The target is antibiotic biosynthesis monooxygenase from Actinomycetota.

Target sequence: MSEQGGPLFLVVTIKPRPDKRAEAEAQLQSMRRHTLEEPGCVFMHLVQPEDDPDNWVMLEMFRSRAAWNEHMRQPYNTEGNKILEDLLREPSDLRFLTEK

Starting nanobody binder, numbered sequentially: QVQLVESGGGPVEAGGSLRLSCAASGRTSYIRNLAWFRQAPGKEREFLSVLYVFLDETSIADSVKGRFTMSRDPAKITVYLQMNGLKPEDTAVYYCAAAHVFLVDGVSDPDEYDDWGQGTQVTVSS

Backbone model:
Amino acid sequence: MSEQGGPLFLVVTIKPRPDKRAEAEAQLQSMRRHTLEEPGCVFMHLVQPEDDPDNWVMLEMFRSRAAWNEHMRQPYNTEGNKILEDLLREPSDLRFLTEK
Amino acid sequence: QVQLVESGGGPVEAGGSLRLSCAASGRTSYIRNLAWFRQAPGKEREFLSVLYVFLDETSIADSVKGRFTMSRDPAKITVYLQMNGLKPEDTAVYYCAAAHVFLVDGVSDPDEYDDWGQGTQVTVSS
């Protein structure tokens, strides 16, 4: 089994459309709830920068890159991302981080 | 606004090989899937292969499995389609396409892709 080292962290910037914020939040929280059931997901927190009311951040940690790859293929994630396309101003920005 | 430019097409004899390139520029951080399609005269666009960008994994259509392989430049701005054992039926315009949503079930549907290159002609003589 090929793994890409230790834990994988993500900082995901999410840009909801002003008139779709409630729908975007509900969709993201539904996806988050399902993701937290995955053995490979350590945490997910949907947060909002205190100084940037227009954007959100999903803080994520997975046990490995392989765990994150499996997460990406889950139906609630693939279907959820298609739904989000209409709720966001642009595609989410994914920043991958590894532990120092 | 992602721009895709294919290159590497041209005439080739049956049994030969070609390597196609697709260079992406612009807002390349939007790309979730980067795929190769082809369109022969009078036919619909046919899915050939996809790169799942963030998973660094590829998939290839059964119709060309064993003959075609997809790969990427380590710098992640160029992808390739290596075509071996070419046949006259492979004659087509070959397109690179990008999707801004991560696709699994819809990966072979041209309508799911947001950006397309102009295409590069491959002509296989018998």
């Amino acid at each position: 089994m090929s793994e890409q080292g230790g834990p994988l962290f993500l900082v995901v910037t999410i840009k909801p459309r002003p008139d779709k914020r409630a729908e975007a939040e509900a969709q993201l929280q539904s996806m988050r709830r399902h993701t937290l059931e995955e053995p490979g997901c350590v945490f997910m927190h949907l947060v909002q920068p205190e100084d940037d009311p227009d954007n959100w951040v999903m803080l994520e940690m997975f046990r490995s890159r392989a765990a994150w790859n499996e997460h990406m293929r889950q139906p609630y994630n693939t279907e959820g991302n298609k739904i989000l396309e209409d709720l966001l101003r642009e595609p989410s920005d994914l920043r991958f981080l590894t532990e120092k | 606004q992602v721009q895709l430019v294919e290159s590497g097409g041209g005439p080739v004899e049956a049994g030969g090989s070609l390597r196609l390139s697709c260079a992406a520029s612009g807002r390349t951080s939007y790309i979730r899937n980067l795929a190769w399609f082809r369109q022969a005269p009078g036919k619909e666009r046919e899915f050939l292969s996809v790169l799942y960008v963030f998973l660094d994994e590829t998939s290839i259509a059964d119709s060309v499995k064993g003959r075609f392989t997809m790969s990427r430049d380590p710098a992640k701005i160029t992808v390739y389609l290596q075509m071996n054992g070419l046949k006259p039926e492979d004659t087509a315009v070959y397109y690179c396409a990008a999707a801004h949503v991560f696709l699994v079930d819809g990966v072979s549907d041209p309508d799911e892709y947001d950006d397309w290159g102009q295409g590069t002609q491959v002509t296989v003589s018998s």

All structures and binding changes here come from computational prediction, not from measurement.

## Variant 1

Q: How does E57T+F102I compare with the starting binder?

A: It ranks far lower. Originally, binder Glu57 (CDR2) forms a salt bridge with target Arg73, and Phe102 (CDR3) rests against target Met72 and Thr78. The variant cannot be placed reliably, and losing either the charge or the ring could be responsible.

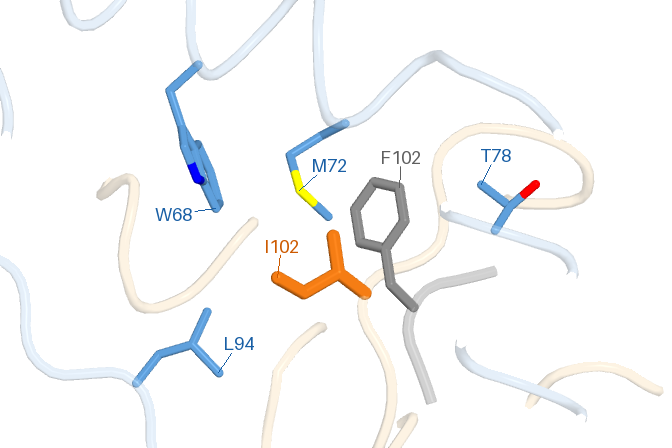
F102I near target Trp68, Met72, Thr78 and Leu94, with the old side chain gray, the new one orange and target residues blue. These views use one predicted model apiece and draw its polar contacts as dashes; the text counts only contacts that most of the models share.

## Variant 2

Q: What does R32I+D114L do?

A: Predicted binding is much weaker, with no dependable pose. Isoleucine cannot reproduce the hydrogen bond from Arg32 (CDR1) to the backbone of target Ser92. Removing Asp114 (CDR3), which lies near the like-charged target Glu85, evidently does not compensate.

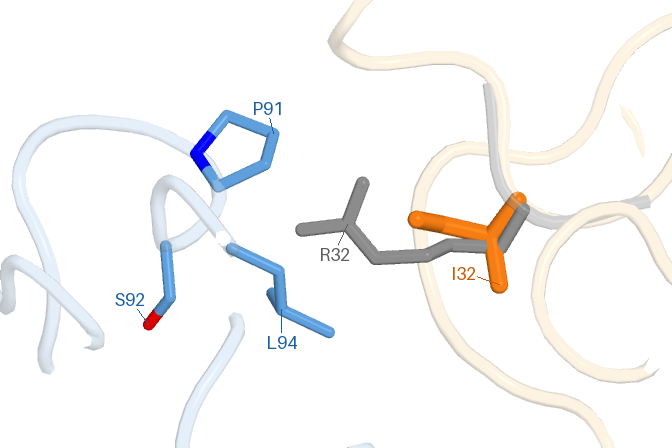
R32I overlaid on the earlier pose, near target Pro91, Ser92 and Leu94.

## Variant 3

Q: How does F102Y+V104Q fare in CDR3?

A: It is far inferior by the score, and its placement is uncertain. Both mutations add polar groups where the binder makes nonpolar contacts: Phe102 with target Met72 and Thr78, and Val104 with Thr78.

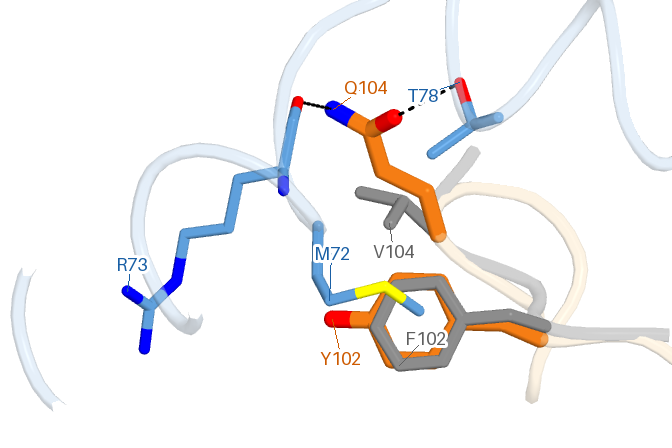
F102Y+V104Q beside target Met72, Arg73 and Thr78.

## Variant 4

Q: Where does L55R+F102L rank?

A: Far lower, and no convincing complex emerges. Leu55 (CDR2) normally nestles among target Trp68, Asn69, Met72 and Arg73. Arginine there might repel Arg73, though the binder also loses its Phe102 ring.

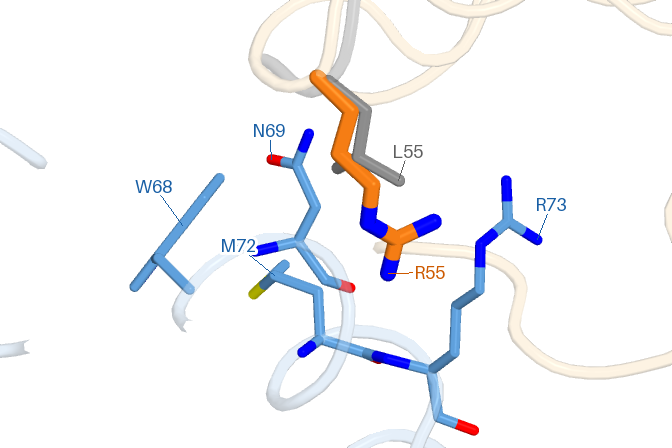
L55R overlaid on the earlier pose, near target Trp68, Asn69, Met72 and Arg73.

## Variant 5

Q: What is the effect of Y30W+F54Y?

A: It is predicted to bind more tightly and becomes the running best. Trp30 (CDR1) gives up tyrosine's hydrogen bond to target Glu90 but still lies against Glu90 and Pro91. Tyr54 (CDR2) keeps phenylalanine's contacts with target Trp68, Leu94 and Phe96. Binder Arg32 gains another hydrogen bond to target Ser92, which may contribute, as may the larger rings.

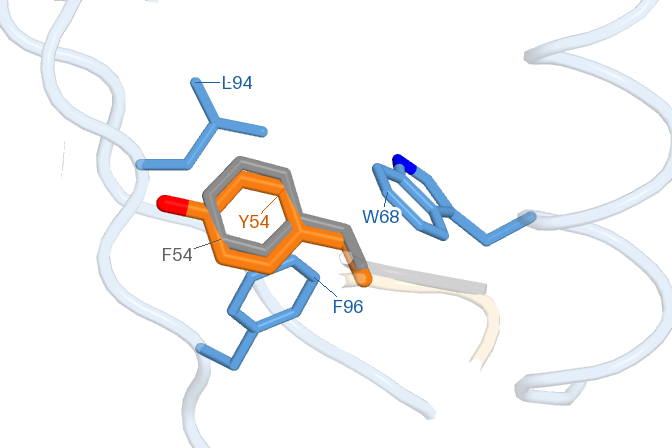
F54Y beside target Trp68, Leu94 and Phe96.

## Variant 6

Q: How does L55D+L103F compare with the running best?

A: It ranks much lower. Asp55 trades leucine's packing for a salt bridge with target Arg73, while binder Glu57 loses its own. Phe103 (CDR3) meets target Lys82 more fully, but binder Tyr54 shifts from target Leu94 and Phe96 toward Asn69 and Met72. The new contacts seem a poor exchange for hydrophobic packing.

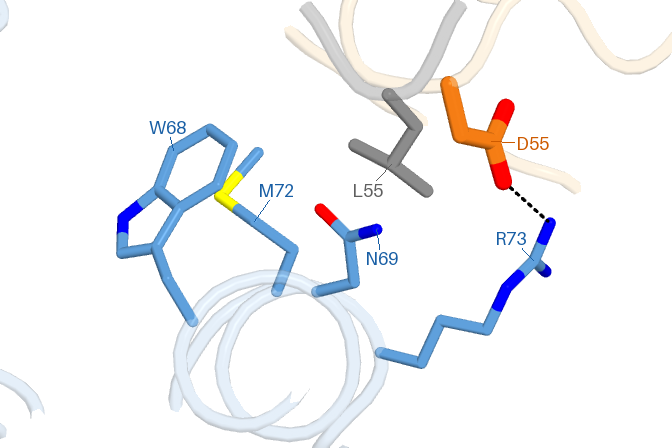
L55D beside target Trp68, Asn69, Met72 and Arg73.

## Variant 7

Q: What happens with S29E+L55Y+E57K+F102Y?

A: The variant is far inferior by the score and has no trustworthy pose. Binder Ser29 (CDR1) grazes target Asp93 and Glu57 pairs with target Arg73, so both replacements could bring like charges together. Two hydrophobic contacts with target Met72 also change.

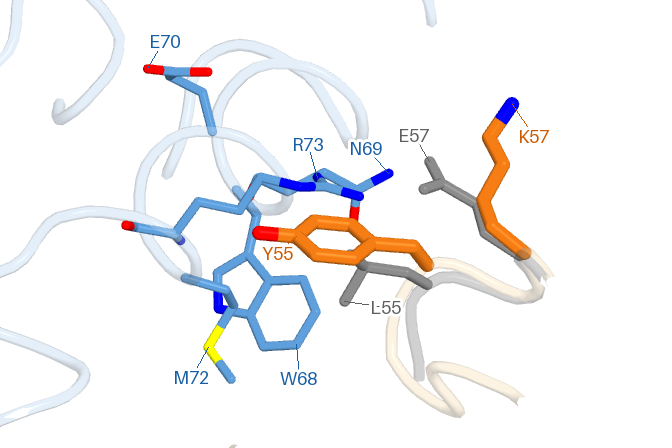
L55Y+E57K overlaid on the earlier pose, near target Trp68, Asn69, Met72 and Arg73.

## Variant 8

Q: How does W30Y+Y54L fare?

A: It is predicted to bind more weakly. Tyr30 recovers its hydrogen bond to target Glu90, but binder Arg32 loses its extra one to target Ser92. Leu54 retains target Trp68 while losing Leu94 and Phe96, suggesting that a ring is needed to span all three.

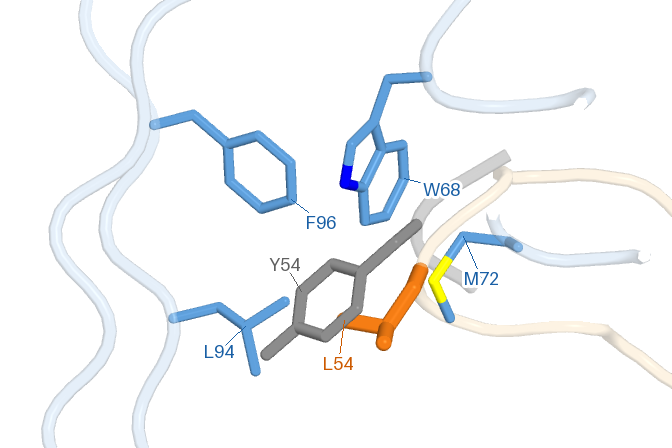
Y54L beside target Trp68, Met72, Leu94 and Phe96.

## Variant 9

Q: Where does L55I+V101F+F102A+D114E rank?

A: Far below the running best, without a reliable pose. Binder Val101 (CDR3) fits against target Asn81, Lys82 and Glu85, where phenylalanine may be too bulky. Ala102 loses the ring that met target Met72, Ile55 reshapes another contact with it, and Glu114 remains acidic. No single cause can be isolated.

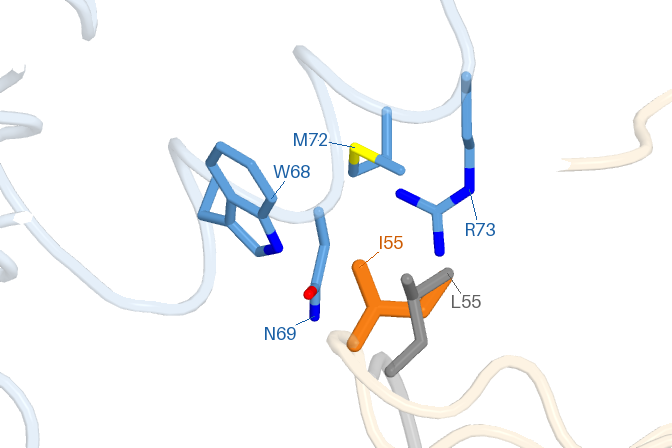
L55I beside target Trp68, Asn69, Met72 and Arg73.

## Variant 10

Q: What does L55F+V104G do?

A: Predicted binding weakens sharply. Phe55 keeps leucine's partners and adds target Arg73, and binder Arg32 reaches target Leu94. However, Gly104 hardly meets target Thr78, and binder Val101 loses target Lys82. A looser CDR3 may outweigh the gains.

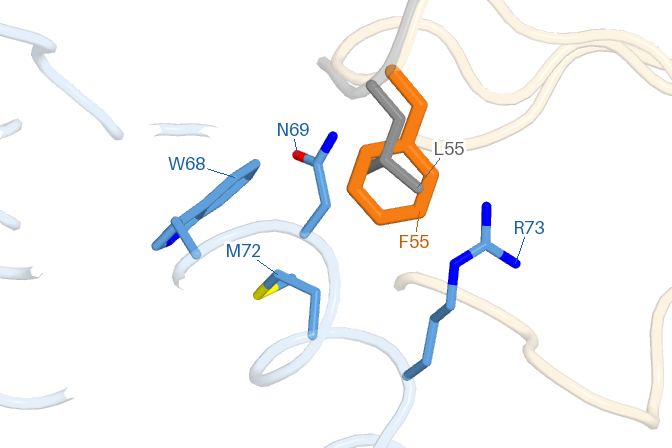
L55F beside target Trp68, Asn69, Met72 and Arg73.

## Variant 11

Q: How does Y54L+L55M+F102I+E112Y compare?

A: It ranks far lower. Leu54 keeps only target Leu94, and Met55 also loses target Trp68, although Ile102 still touches target Met72. Tyr112 (CDR3) forfeits glutamate's salt bridge with target Lys82. Binder Arg32 and Val101 each lose a contact too, so the damage appears widespread.

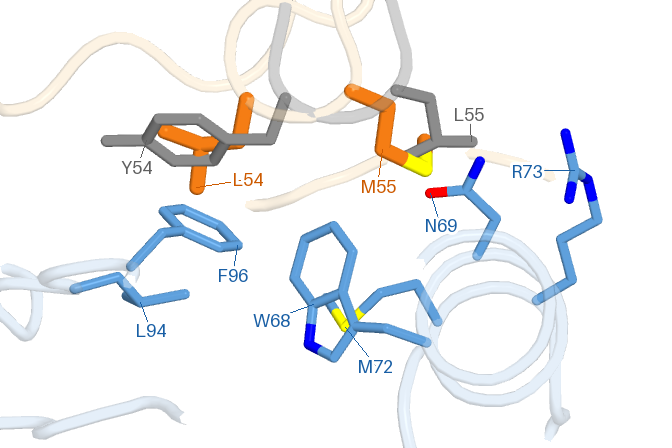
Y54L+L55M beside target Trp68, Asn69, Met72, Arg73, Leu94 and Phe96.

## Variant 12

Q: What is the effect of R32T+D114P?

A: This pair is much inferior by the score. Neither new residue holds a lasting target contact, and threonine is probably too short for arginine's hydrogen bonds to target Ser92. Binder Leu55 loses target Trp68, while Tyr54 picks up target Met72. Proline may also distort CDR3.

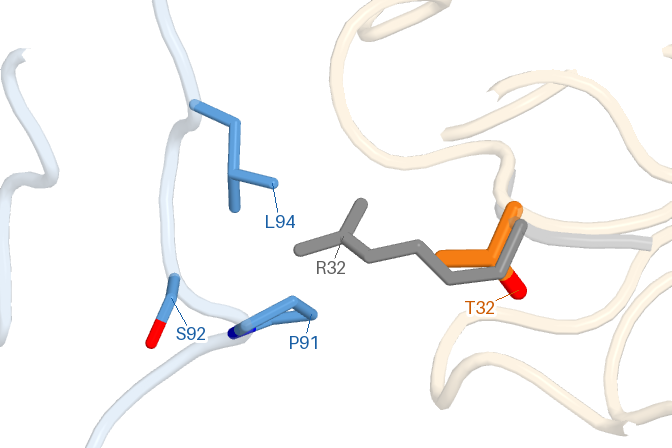
R32T near target Pro91, Ser92 and Leu94.

## Variant 13

Q: How does R27K+L55Y fare?

A: It is predicted to bind far more weakly. Lys27 (CDR1) loses arginine's light touch on target Glu90, and Tyr55 loses target Met72 while hydrogen-bonding to Asn69. The binder shifts, perhaps to accommodate tyrosine. Its Trp30 and His100 reach target Glu85, but His100 leaves target Pro91, Glu57 leaves target Arg73, and Arg32 loses a bond to target Ser92.

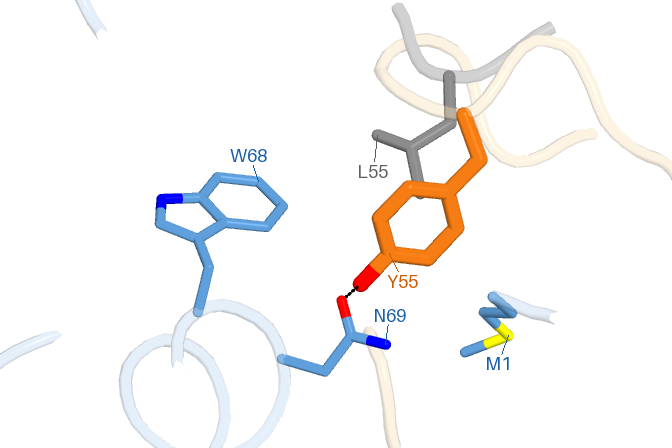
L55Y near target Met1, Trp68 and Asn69, with the old binder overlaid on the new pose.

## Variant 14

Q: Where does S29N+V104I rank?

A: Higher, making it the running best, with Trp30 and Tyr54 retained. Asn29 hydrogen-bonds to target Asp93, which serine only brushed. Ile104 keeps target Thr78 and extends to Arg73. Both slightly longer side chains plausibly help by reaching nearby partners.

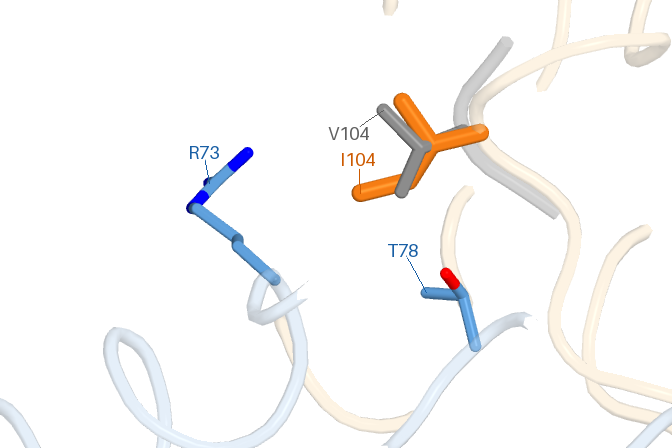
V104I beside target Arg73 and Thr78.

## Variant 15

Q: What happens with R27T+R32V+L55N+D114N?

A: It ranks much lower, and the model cannot settle on a pose. In the running best, Arg27 forms a salt bridge with target Glu90 and Arg32 bonds to target Ser92; the shorter replacements are unlikely to do either. Asn55 makes a hydrophobic contact polar, and neutralizing Asp114 brings no rescue.

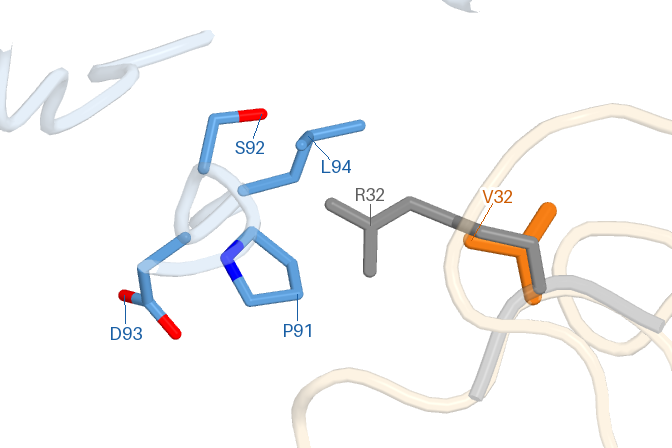
R32V overlaid on the earlier pose, near target Pro91, Ser92, Asp93 and Leu94.

## Variant 16

Q: How does A99R+L103I+I104E+S108G fare in CDR3?

A: It is superior by the score and becomes the running best. Where alanine had no steady partner, Arg99 forms a salt bridge with target Glu85, despite nearby target Lys82. Glu104 gives up target Thr78 but adds a salt bridge to Arg73, which binder Phe102 now touches too. Ile103 still only skims target Lys82, and position 108 remains without a partner. The new charge pairs are the likeliest explanation.

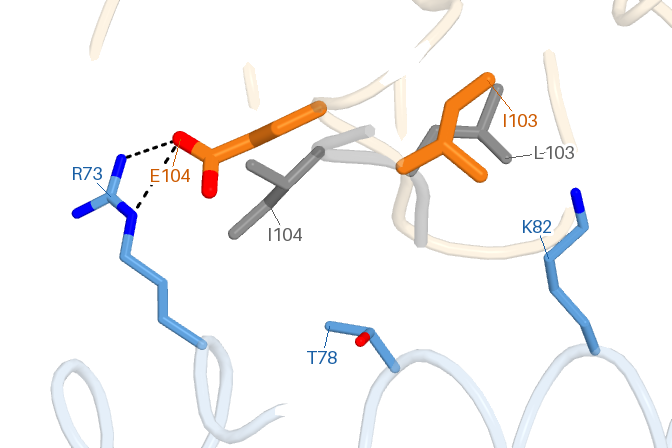
L103I+I104E beside target Arg73, Thr78 and Lys82.

## Variant 17

Q: What does E112P+D114G do?

A: Predicted binding is far weaker, and the placement is unreliable. Proline removes the salt bridge from binder Glu112 to target Lys82, while glycine removes the acid near target Glu85. Both could also alter the shape of CDR3.

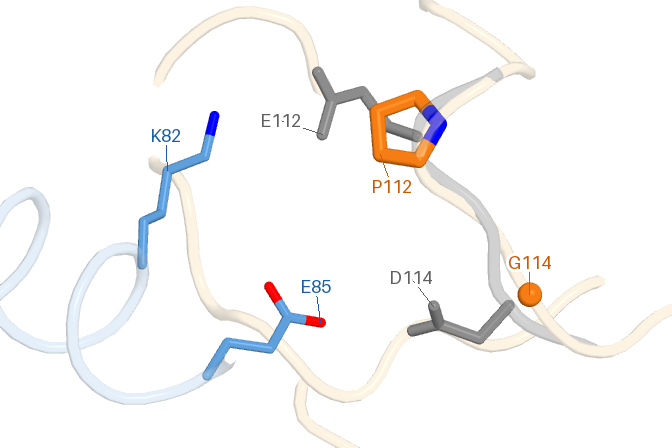
E112P+D114G overlaid on the earlier pose, near target Lys82 and Glu85.

## Variant 18

Q: How does Y52W+Y54F+L55I+D114P compare?

A: It is far inferior by the score, with no credible pose. Binder Tyr52 has no steady target contact, and Phe54 already fitted in the starting design. Ile55 might fit less well against target Trp68, Asn69 and Met72, or Trp52 and Pro114 might disturb their loops; the contacts cannot decide.

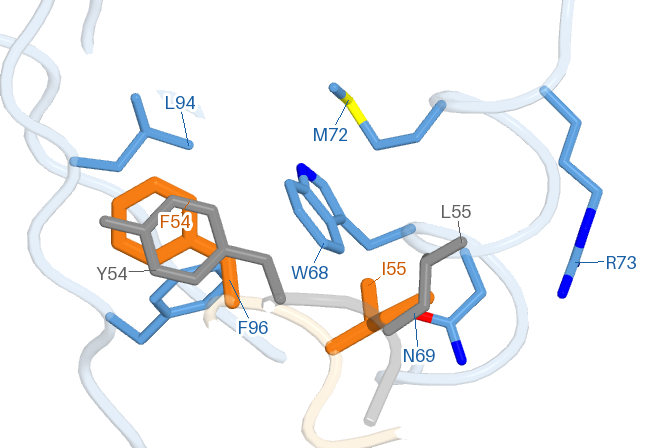
Y54F+L55I beside target Trp68, Asn69, Met72, Arg73, Leu94 and Phe96.

## The overall best

Variant 16 is the best design, carrying S29N+Y30W+F54Y+A99R+L103I+I104E+S108G. It ranks far higher than the start, and its interface is predicted with confidence.

Final sequence: QVQLVESGGGPVEAGGSLRLSCAASGRTNWIRNLAWFRQAPGKEREFLSVLYVYLDETSIADSVKGRFTMSRDPAKITVYLQMNGLKPEDTAVYYCAARHVFIEDGVGDPDEYDDWGQGTQVTVSS

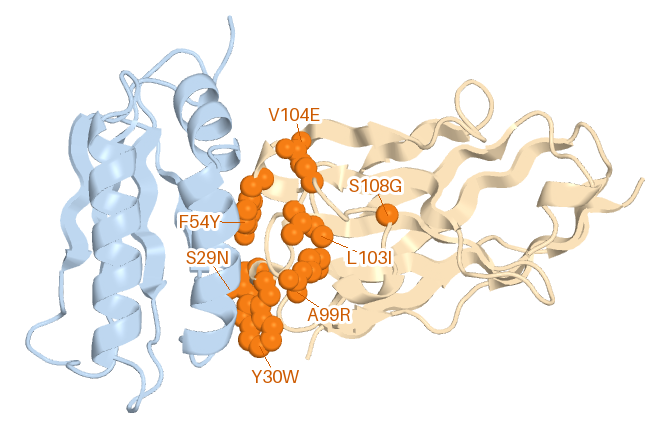
The final complex, with the target pale blue, the binder pale orange and side chains that differ from the start as orange spheres.

## What this target wants

The predictions favor a hydrophobic core: an aromatic ring at binder position 54 across target Trp68, Leu94 and Phe96, with binder Leu55 and Phe102 around target Met72. Binder Val101 fits against the target helix bearing Asn81, Lys82 and Glu85, while binder Trp30 and His100 cover target Pro91.

Around this core, they favor complementary polar partners. Binder Glu57 and Glu104 pair with target Arg73, Glu112 with target Lys82, Arg99 with target Glu85, and Arg27 with target Glu90. Binder Asn29 and Arg32 hydrogen-bond to target Asp93 and Ser92, respectively.

The predictions argue against losing the ring at binder position 54, breaking existing salt bridges, or replacing binder Arg32, Leu55 or Phe102. Every variant that changes binder Asp114 also ranks far lower, despite its seemingly unfavorable charge. Because mutations always come in combination, these preferences remain inferences about individual positions.